# Tuning a nanobody against divalent cation tolerance protein

The target is divalent cation tolerance protein: MTSDISPSAWLTVLTTTDAADKAEHLARGAVQARHAACAQINGPVTSVYRWKGEIETAQEWQILFKTSEGRYPELEAWLLGAHDYDTPEVIATPVVRGSAGYLAWMEQETAG

The starting binder is a nanobody, numbered sequentially along its chain: EVQLVESGGGVVQPGGSLRLSCAASGFIGPNDYLSWVRQAPGKGPEWVSSIKWGSGRTLYADSVKGRFTISRDNSKNTLYLQMNSLRPEDTALYYCAKETRYGISLNYSSQGTLVTVSS

Computed backbone of the complex, before any changes:
Amino acid sequence: MTSDISPSAWLTVLTTTDAADKAEHLARGAVQARHAACAQINGPVTSVYRWKGEIETAQEWQILFKTSEGRYPELEAWLLGAHDYDTPEVIATPVVRGSAGYLAWMEQETAG
Amino acid sequence: EVQLVESGGGVVQPGGSLRLSCAASGFIGPNDYLSWVRQAPGKGPEWVSSIKWGSGRTLYADSVKGRFTISRDNSKNTLYLQMNSLRPEDTALYYCAKETRYGISLNYSSQGTLVTVSS
Repeated sequence: MTSDISPSAWLTVLTTTDAADKAEHLARGAVQARHAACAQINGPVTSVYRWKGEIETAQEWQILFKTSEGRYPELEAWLLGAHDYDTPEVIATPVVRGSAGYLAWMEQETAG
Repeated sequence: EVQLVESGGGVVQPGGSLRLSCAASGFIGPNDYLSWVRQAPGKGPEWVSSIKWGSGRTLYADSVKGRFTISRDNSKNTLYLQMNSLRPEDTALYYCAKETRYGISLNYSSQGTLVTVSS
């Protein structure tokens, strides 16, 4: 196996909440606990989805975390416990490339 | 953050009526859904009814349609469940909660309000 075929060492992780202060709580807590190196809050966004037989529209806030593959289980567990939903959106996307300095910083901030 | 406190439960005979209340503290947005969920002894949670706060759009589980009526009073920040034609199978601990497409966030540290339907 070449090193370029291996699963990514780094992830971005997306979660969503229905209030800006909840988004700040999730972002701050994960970074404070070193479950993620960084969390970016985006919102309000307009979400459109089918729910209870209707097309619904909601204002939501997204949080994008940057973390390591090794820290993902701790990040996920923390988010599931800290979210006020019973089935929160927590999805990960592999980082296929990043600048060396930034990736080194991510590793440093998720160590511990 | 919205805190919700249930009340109005009690013991009633089959065919009787009861009105549950859920007092909310904090902001409830017009697109928020508030819901009643019940848990019978030894069973998992069962969704009962929901209301969209702004529009007043209502939804009911098939098991309660025609017997239960959900409503809210925006001026009192209060959710209600009028339960008519009660049956023994309606016996449960009733909770109110804010509901999203990701599910219901129940505060199990709250007591809920107990409804017992028996002779």

All structures and binding outcomes here are computed predictions, not measurements.

## Around target Tyr85

Round 1 applies Asn31Gly/Tyr33Asn/Tyr102Phe to the starting design, our first baseline, and binding is predicted to weaken. Beforehand, binder Asn31 only grazes target Thr57, while binder Tyr33 rests on target Trp51 and Glu56 and hydrogen-bonds to the latter. Binder Tyr102 lies against target Tyr85, Pro88 and Glu89. The variant cannot be placed reliably, so its contacts are unknown. Losing the ring at position 33 may be costly, but no single mutation can be blamed. The baseline stays.

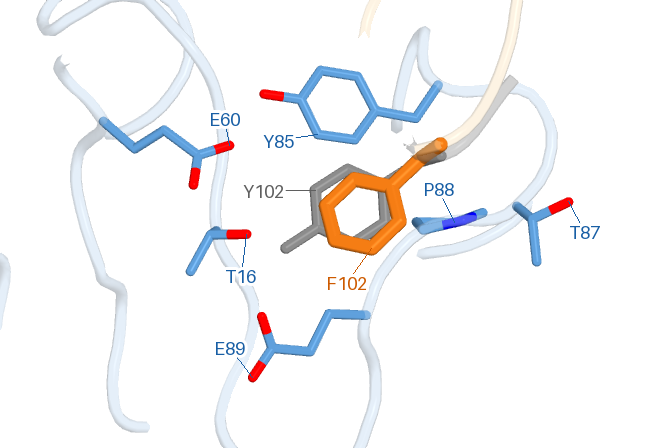
Tyr102Phe is shown with the old side chain in gray, the new one in orange, and target residues including Tyr85, Pro88 and Glu89 in blue. Dashes in these pictures mark polar contacts in a single prediction; the discussion ignores those that don't recur across predictions.

For round 2, let's talk about Thr100Val. It is predicted to hurt binding and is dropped. Binder Thr100 leans on Tyr85, in a target loop, and the valine variant has no dependable modelled position. Valine is about the size of threonine but replaces its hydroxyl with a methyl group, so polarity may matter here.

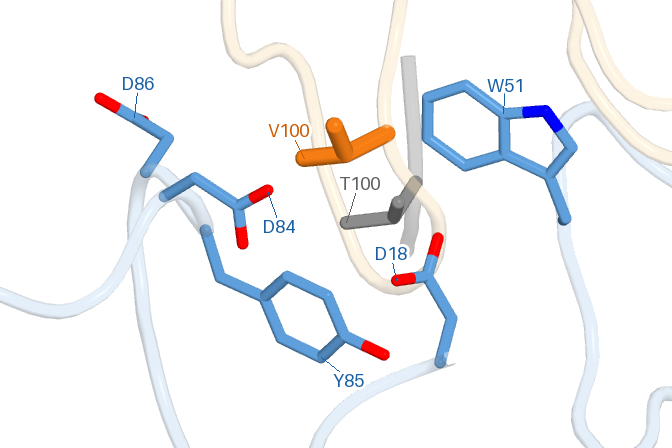
Thr100Val is shown with target Trp51, Asp84, Tyr85 and Asp86.

Round 3 puts Thr100Ile in the binder, which weakens predicted binding and is also discarded. Isoleucine might seem a good partner for the ring of target Tyr85, but no trustworthy complex emerges. Together with valine, it suggests that a branched, purely hydrophobic side chain suits this spot poorly.

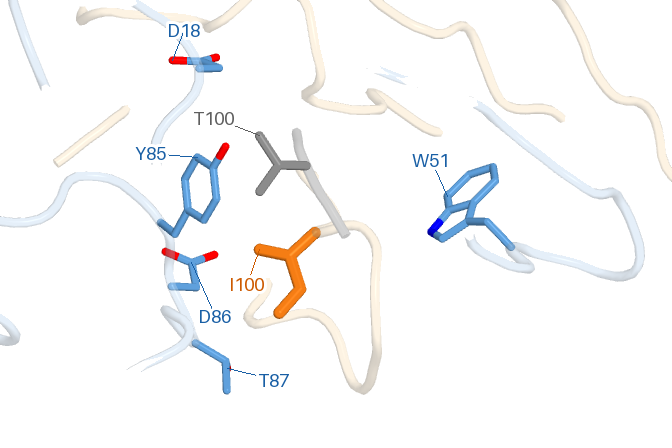
Thr100Ile is shown with target Asp18, Trp51 and Tyr85.

## Beside target Lys52

When Glu99Asp is applied in round 4, predicted binding stays about the same. Binder Glu99 lies against target Trp51 and forms a salt bridge with target Lys52. Aspartate keeps the charge on a shorter arm, but the variant's placement is too uncertain to tell whether the bridge survives. The baseline keeps glutamate.

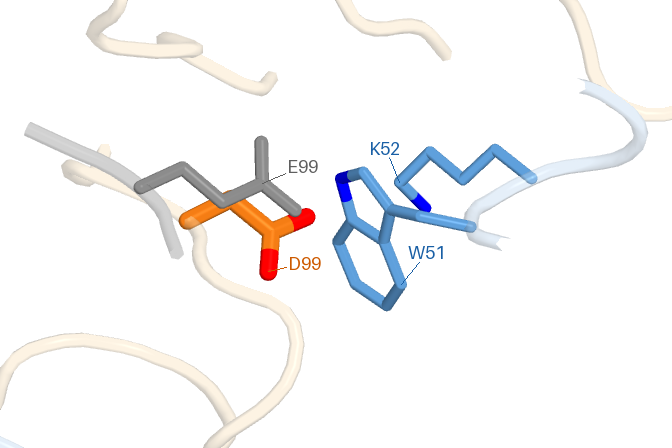
Glu99Asp is shown with target Trp51 and Lys52.

Consider Leu59Ile in round 5. It makes little difference to expected binding and is not adopted. Both side chains touch target Lys52, so this contact appears to tolerate a change in branching.

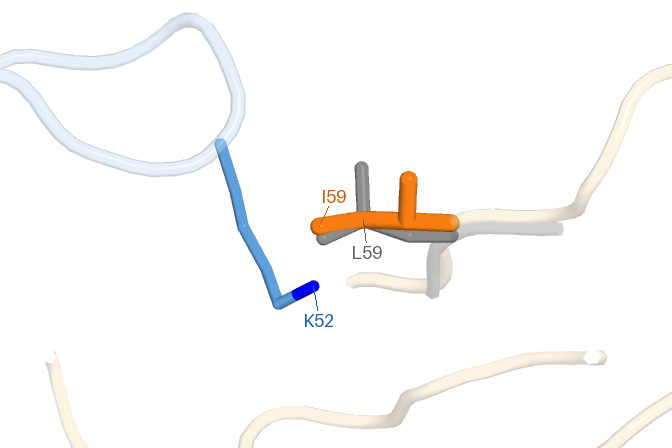
Leu59Ile is shown with target Lys52.

## The target's Pro88 patch and the surrounding loops

Round 6 introduces Tyr102Phe alone, which strengthens predicted binding and becomes the baseline. Removing the hydroxyl gives up a hydrogen bond to target Glu89. The residue keeps its backbone hydrogen bond with target Thr87 and its packing against Tyr85, Pro88 and Glu89, and now also reaches target Thr16, Thr17 and Glu60. Elsewhere, binder Ser105 meets target Tyr85, and binder Asp32 no longer sits near the similarly charged target Asp18.

A snugger fit for the ring probably outweighs the lost bond. Notice that this mutation is also part of round 1, where its companions mask its benefit.

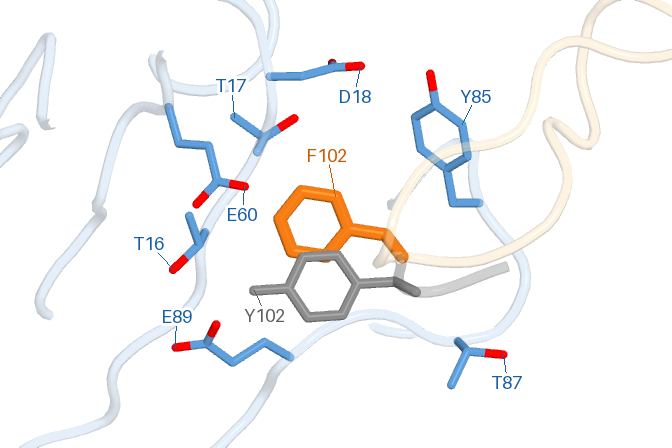
Tyr102Phe is shown with target Thr16, Thr17, Glu60, Tyr85, Thr87 and Glu89.

With Arg57His/Thr100Ile/Leu106Tyr in round 7, binding is expected to weaken sharply. In the baseline, binder Arg57 forms a salt bridge with target Glu54 and a hydrogen bond to the backbone of target Lys52. Binder Leu106 lies along target Asp84, Tyr85 and Asp86. The variant has no clear binding arrangement. Isoleucine is already unfavorable alone, and a mostly neutral histidine may add to the cost by giving up the salt bridge. None of the mutations is kept.

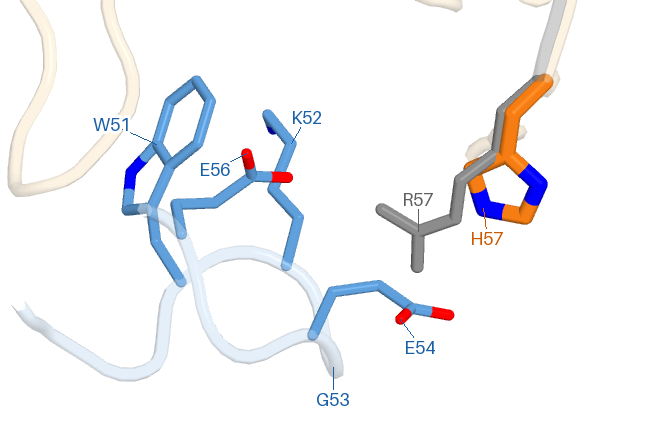
Arg57His is shown near target Lys52, Glu54 and Glu56, with the variant laid onto the earlier design's pose.

Round 8 turns to Gly54Ser. It leaves modelled binding about where it is, so glycine stays. Neither residue holds a lasting contact with the target. Other contacts shift: binder Asn31 gains a hydrogen bond to the backbone of target Thr57, for example, while binder Phe102 loses its packing against target Glu89.

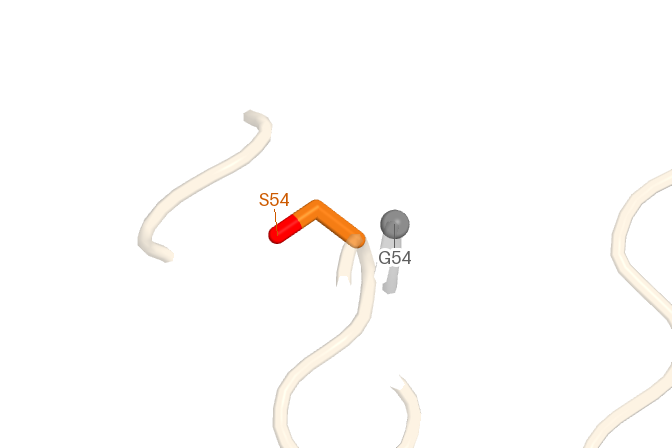
Gly54Ser is shown with no target residue close enough to draw.

Round 9 makes Pro30Ser/Thr100Ser/Asn107Asp in the binder, which improves predicted binding, and all three enter the baseline. Position 30 makes no consistent target contact before or after. Binder Ser100 still touches target Tyr85 and adds a hydrogen bond from its backbone to target Trp51. Binder Asp107 brings a negative charge near target Asp84, normally a drawback.

Binder Trp47, Leu59 and Ile104 gain packing against target Lys52, Glu54 and Asp86, respectively, while binder Arg57 loses its bond to the target backbone. The smaller serine may let its loop settle closer, but the credit belongs to the set.

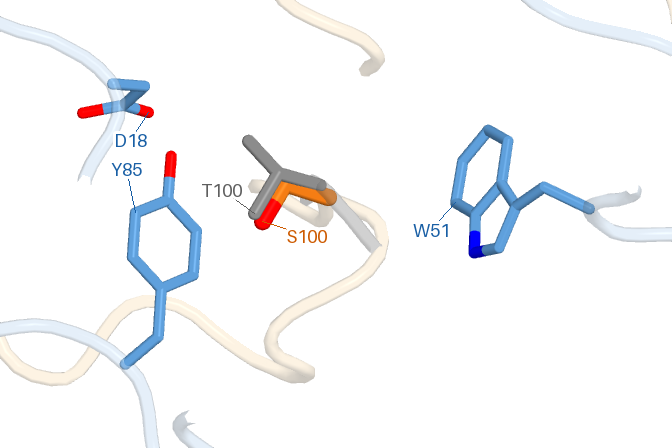
Thr100Ser is shown with target Asp18, Trp51 and Tyr85.

## Between target Trp51 and Thr87

When Leu34Met/Gly54Ser/Phe102Tyr is applied in round 10, computed binding is roughly unchanged, and the baseline stands. Binder positions 34 and 54 have no stable target contact either way. The restored tyrosine hydrogen-bonds to target Glu60 and touches Asp18, but stops packing against Glu60 and Glu89. A flat result can mean either neutral mutations or effects that cancel.

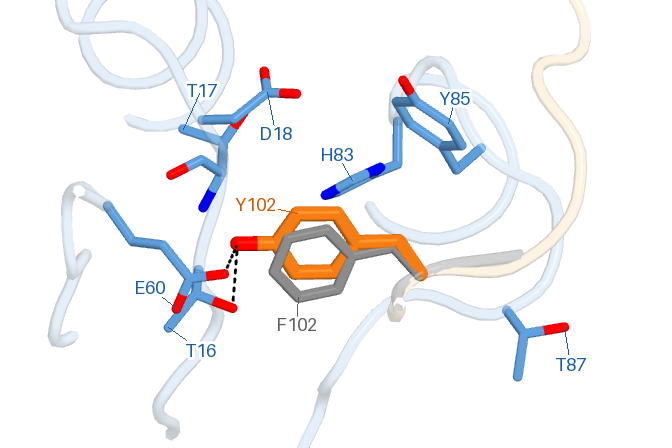
Phe102Tyr is shown with target Thr16, Thr17, Asp18, Glu60 and Tyr85.

Now take Gly54Ser/Ser100Thr/Phe102Tyr in round 11. It is predicted to hurt binding badly and is rejected. Binder Ser54 again finds no steady partner, and Thr100 lacks the backbone bond to target Trp51. Binder Tyr102 hydrogen-bonds to target Glu89 but loses Thr17 and Glu60, while binder Arg101 loses its salt bridge to that same Glu89. A new bridge from binder Lys98 to target Asp18 evidently does not compensate. The contrast with round 10 hints that Ser100 matters, although the two variants also differ at position 34.

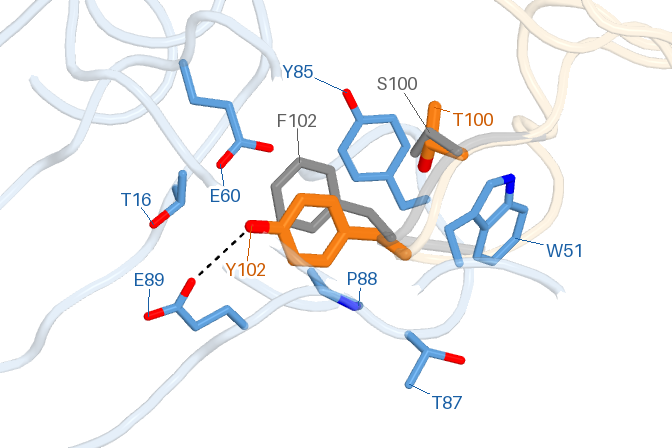
Phe102Tyr and Ser100Thr are shown with target Trp51, Glu60, Tyr85 and Glu89.

Round 12 places Gly103Ser in the binder, which greatly weakens predicted binding, so glycine remains. Binder Gly103 only brushes target Tyr85, Asp86 and Thr87, and the variant cannot be positioned with confidence. Glycine fits tight spaces and allows unusual backbone angles, and the loop may need either property. A residue with little contact is not necessarily free to change.

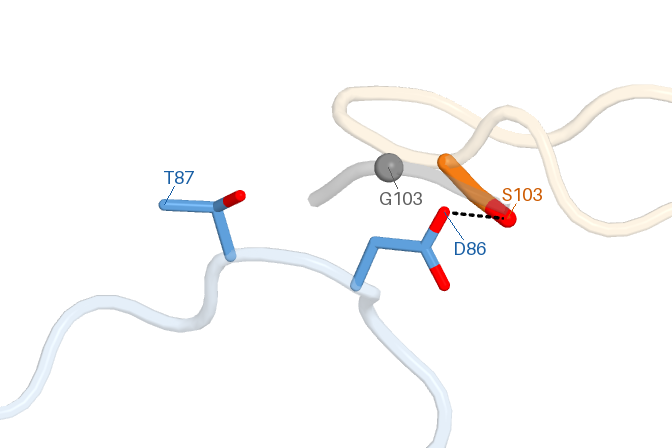
Gly103Ser is shown with target Asp86 and Thr87.

With Arg101Lys in round 13, the hold on the target is expected to weaken. Binder Arg101 rests on target Tyr49 and forms salt bridges with Glu60 and Glu89. Lysine keeps the Tyr49 and Glu60 contacts, touches target Trp51 and hydrogen-bonds to target Ser47, but loses Glu89. Binder Phe102 also loses touch with that glutamate. Arginine's broad charged group probably spans the acidic pair better than lysine's compact amine, and the baseline retains it.

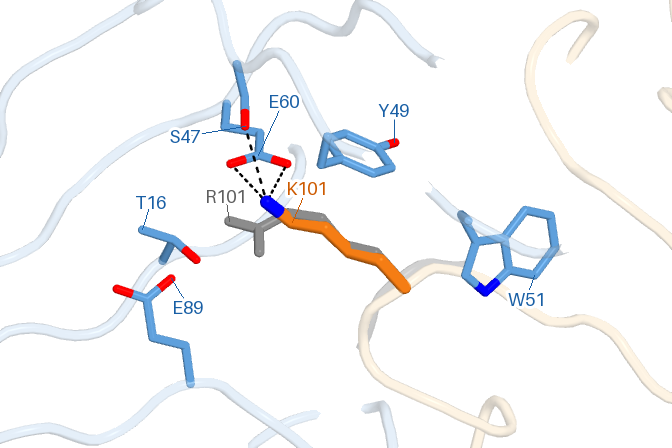
Arg101Lys is shown with target Ser47, Tyr49, Trp51, Glu60 and Glu89.

For round 14, let's look at Tyr33Val/Lys98Phe/Arg101Trp. It severely harms modelled binding and is set aside. No reliable complex is available, so we reason from the old contacts. Valine cannot reproduce binder Tyr33's hydrogen bond to target Glu56, and tryptophan cannot make binder Arg101's salt bridges. Binder Lys98 only skims target Tyr85. Stripping positive charge near an acidic surface plausibly contributes, though the effects cannot be separated.

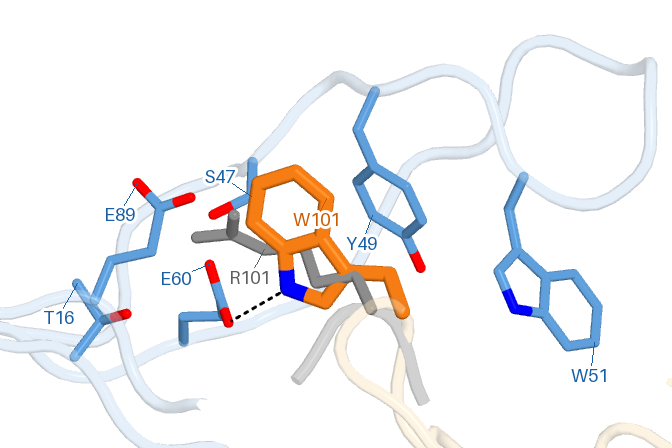
Arg101Trp is shown with target Tyr49, Trp51, Glu60 and Glu89.

Round 15 brings Ser100Arg into the binder, which lowers predicted binding steeply and is not carried forward. Serine contacts target Trp51 and Tyr85, whereas the arginine variant finds no convincing placement. Despite the acidic target residues nearby, a long cation is probably too bulky here, and target Lys22 may repel it.

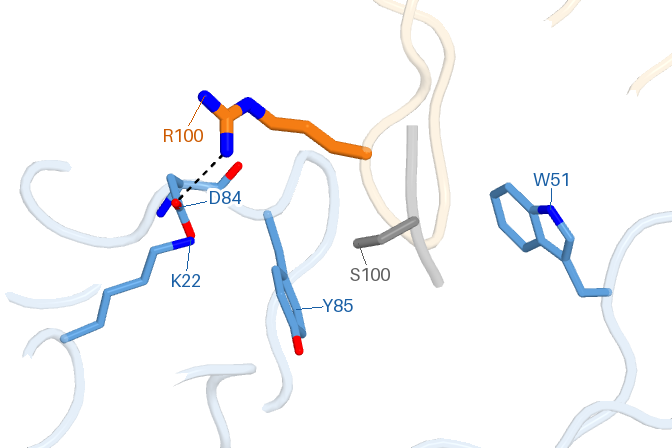
Ser100Arg is shown with target Lys22, Trp51, Asp84 and Tyr85.

## The target's acidic patches and the binder scaffold

When Arg57His/Lys98Ile/Leu106Phe is applied in round 16, binding is predicted to weaken. Binder His57 makes hydrogen bonds to target Glu54 and Glu56 where arginine makes salt bridges. Binder Ile98, like lysine, hardly meets target Tyr85. Binder Phe106 keeps the backbone bond with target Asp84 but no longer packs against it. Lost charge pairing is a plausible cause, apparently outweighing gains such as a hydrogen bond from binder Tyr33 to target Tyr49. The baseline is unchanged.

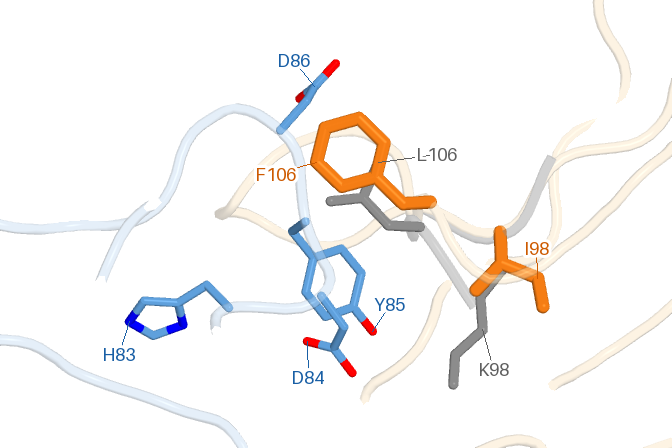
Leu106Phe and Lys98Ile are shown with target His83, Asp84, Tyr85 and Asp86.

Consider Leu34Met on its own in round 17. It helps predicted binding and joins the baseline. Neither side chain steadily touches the target, and binder Ile104 even loses its packing against target Asp86, so the contacts do not explain the gain. This position usually points into a nanobody's core, where methionine might alter the support for the binding loops.

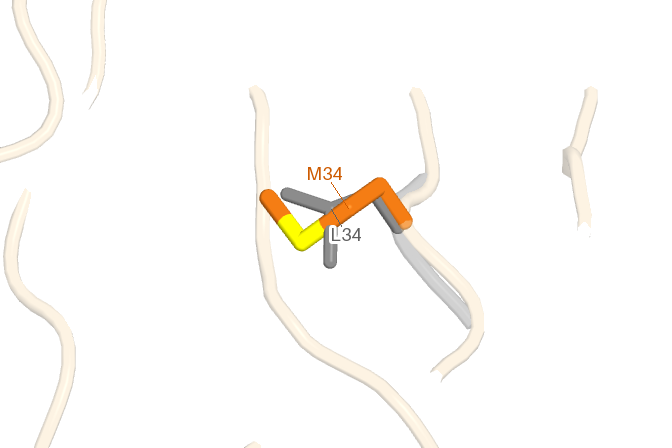
Leu34Met is shown with no target residue near enough to draw.

Round 18 makes Phe102Tyr alone in the binder, which weakens predicted binding, so phenylalanine stays. Tyrosine adds a hydrogen bond to target Glu60 and keeps the backbone bond with target Thr87, but loses contact with target Thr17. As in round 6, the hydroxyl seems to cost more than its bond returns. This penalty may also be what offsets Leu34Met in round 10.

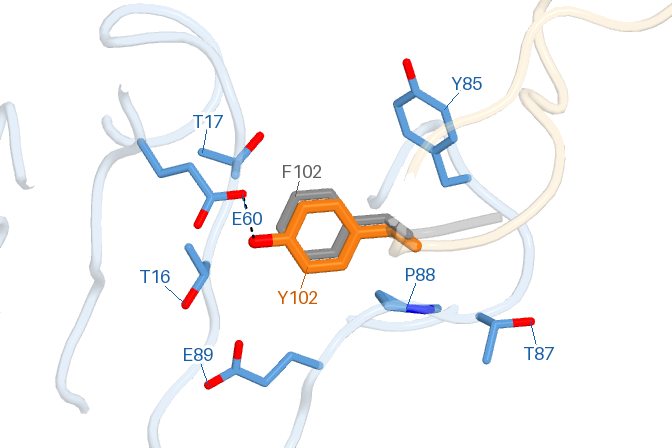
Phe102Tyr is shown with target Thr16, Thr17, Glu60, Tyr85, Pro88 and Glu89.

## The interface as a whole

The best design carries Pro30Ser/Leu34Met/Thr100Ser/Tyr102Phe/Asn107Asp. It is predicted to bind far better than the starting nanobody, with moderate confidence in the modelled interface.

Its sequence is: EVQLVESGGGVVQPGGSLRLSCAASGFIGSNDYMSWVRQAPGKGPEWVSSIKWGSGRTLYADSVKGRFTISRDNSKNTLYLQMNSLRPEDTALYYCAKESRFGISLDYSSQGTLVTVSS

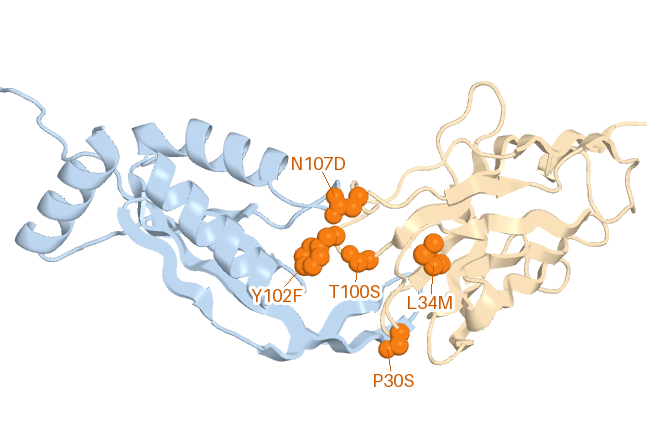
The final complex is shown with the target in pale blue, the binder in pale orange, and side chains that differ from the start as orange spheres.

The predictions favor an interface carried mainly by binder residues 99 to 106. Position 99 suits an acidic side chain facing target Lys52, and position 100 a small polar one, apparently serine, beside target Trp51 and Tyr85. Arginine is preferred at 101, pairing with target Glu60 and Glu89. Phenylalanine is preferred at 102, fitting among target Thr16, Thr17, Tyr85 and Pro88, with glycine following at 103. The backbones of binder residues 102, 104 and 106 hydrogen-bond to those of target Thr87, Asp86 and Asp84, so the loop's shape is probably worth preserving.

Outside that loop, the favored binder keeps Tyr33 against target Trp51 and Glu56, and Arg57 paired with target Glu54 and Glu56, although neither is mutated alone. Binder position 59 accepts leucine or isoleucine, and methionine is favored at 34 without any steady target contact.

The predictions argue against hydrophobic or bulky residues at binder position 100, lysine at 101, a ring hydroxyl at 102 and even a small side chain at 103. They also disfavor combinations that remove the binder's Tyr33 or the arginines facing the target's glutamates.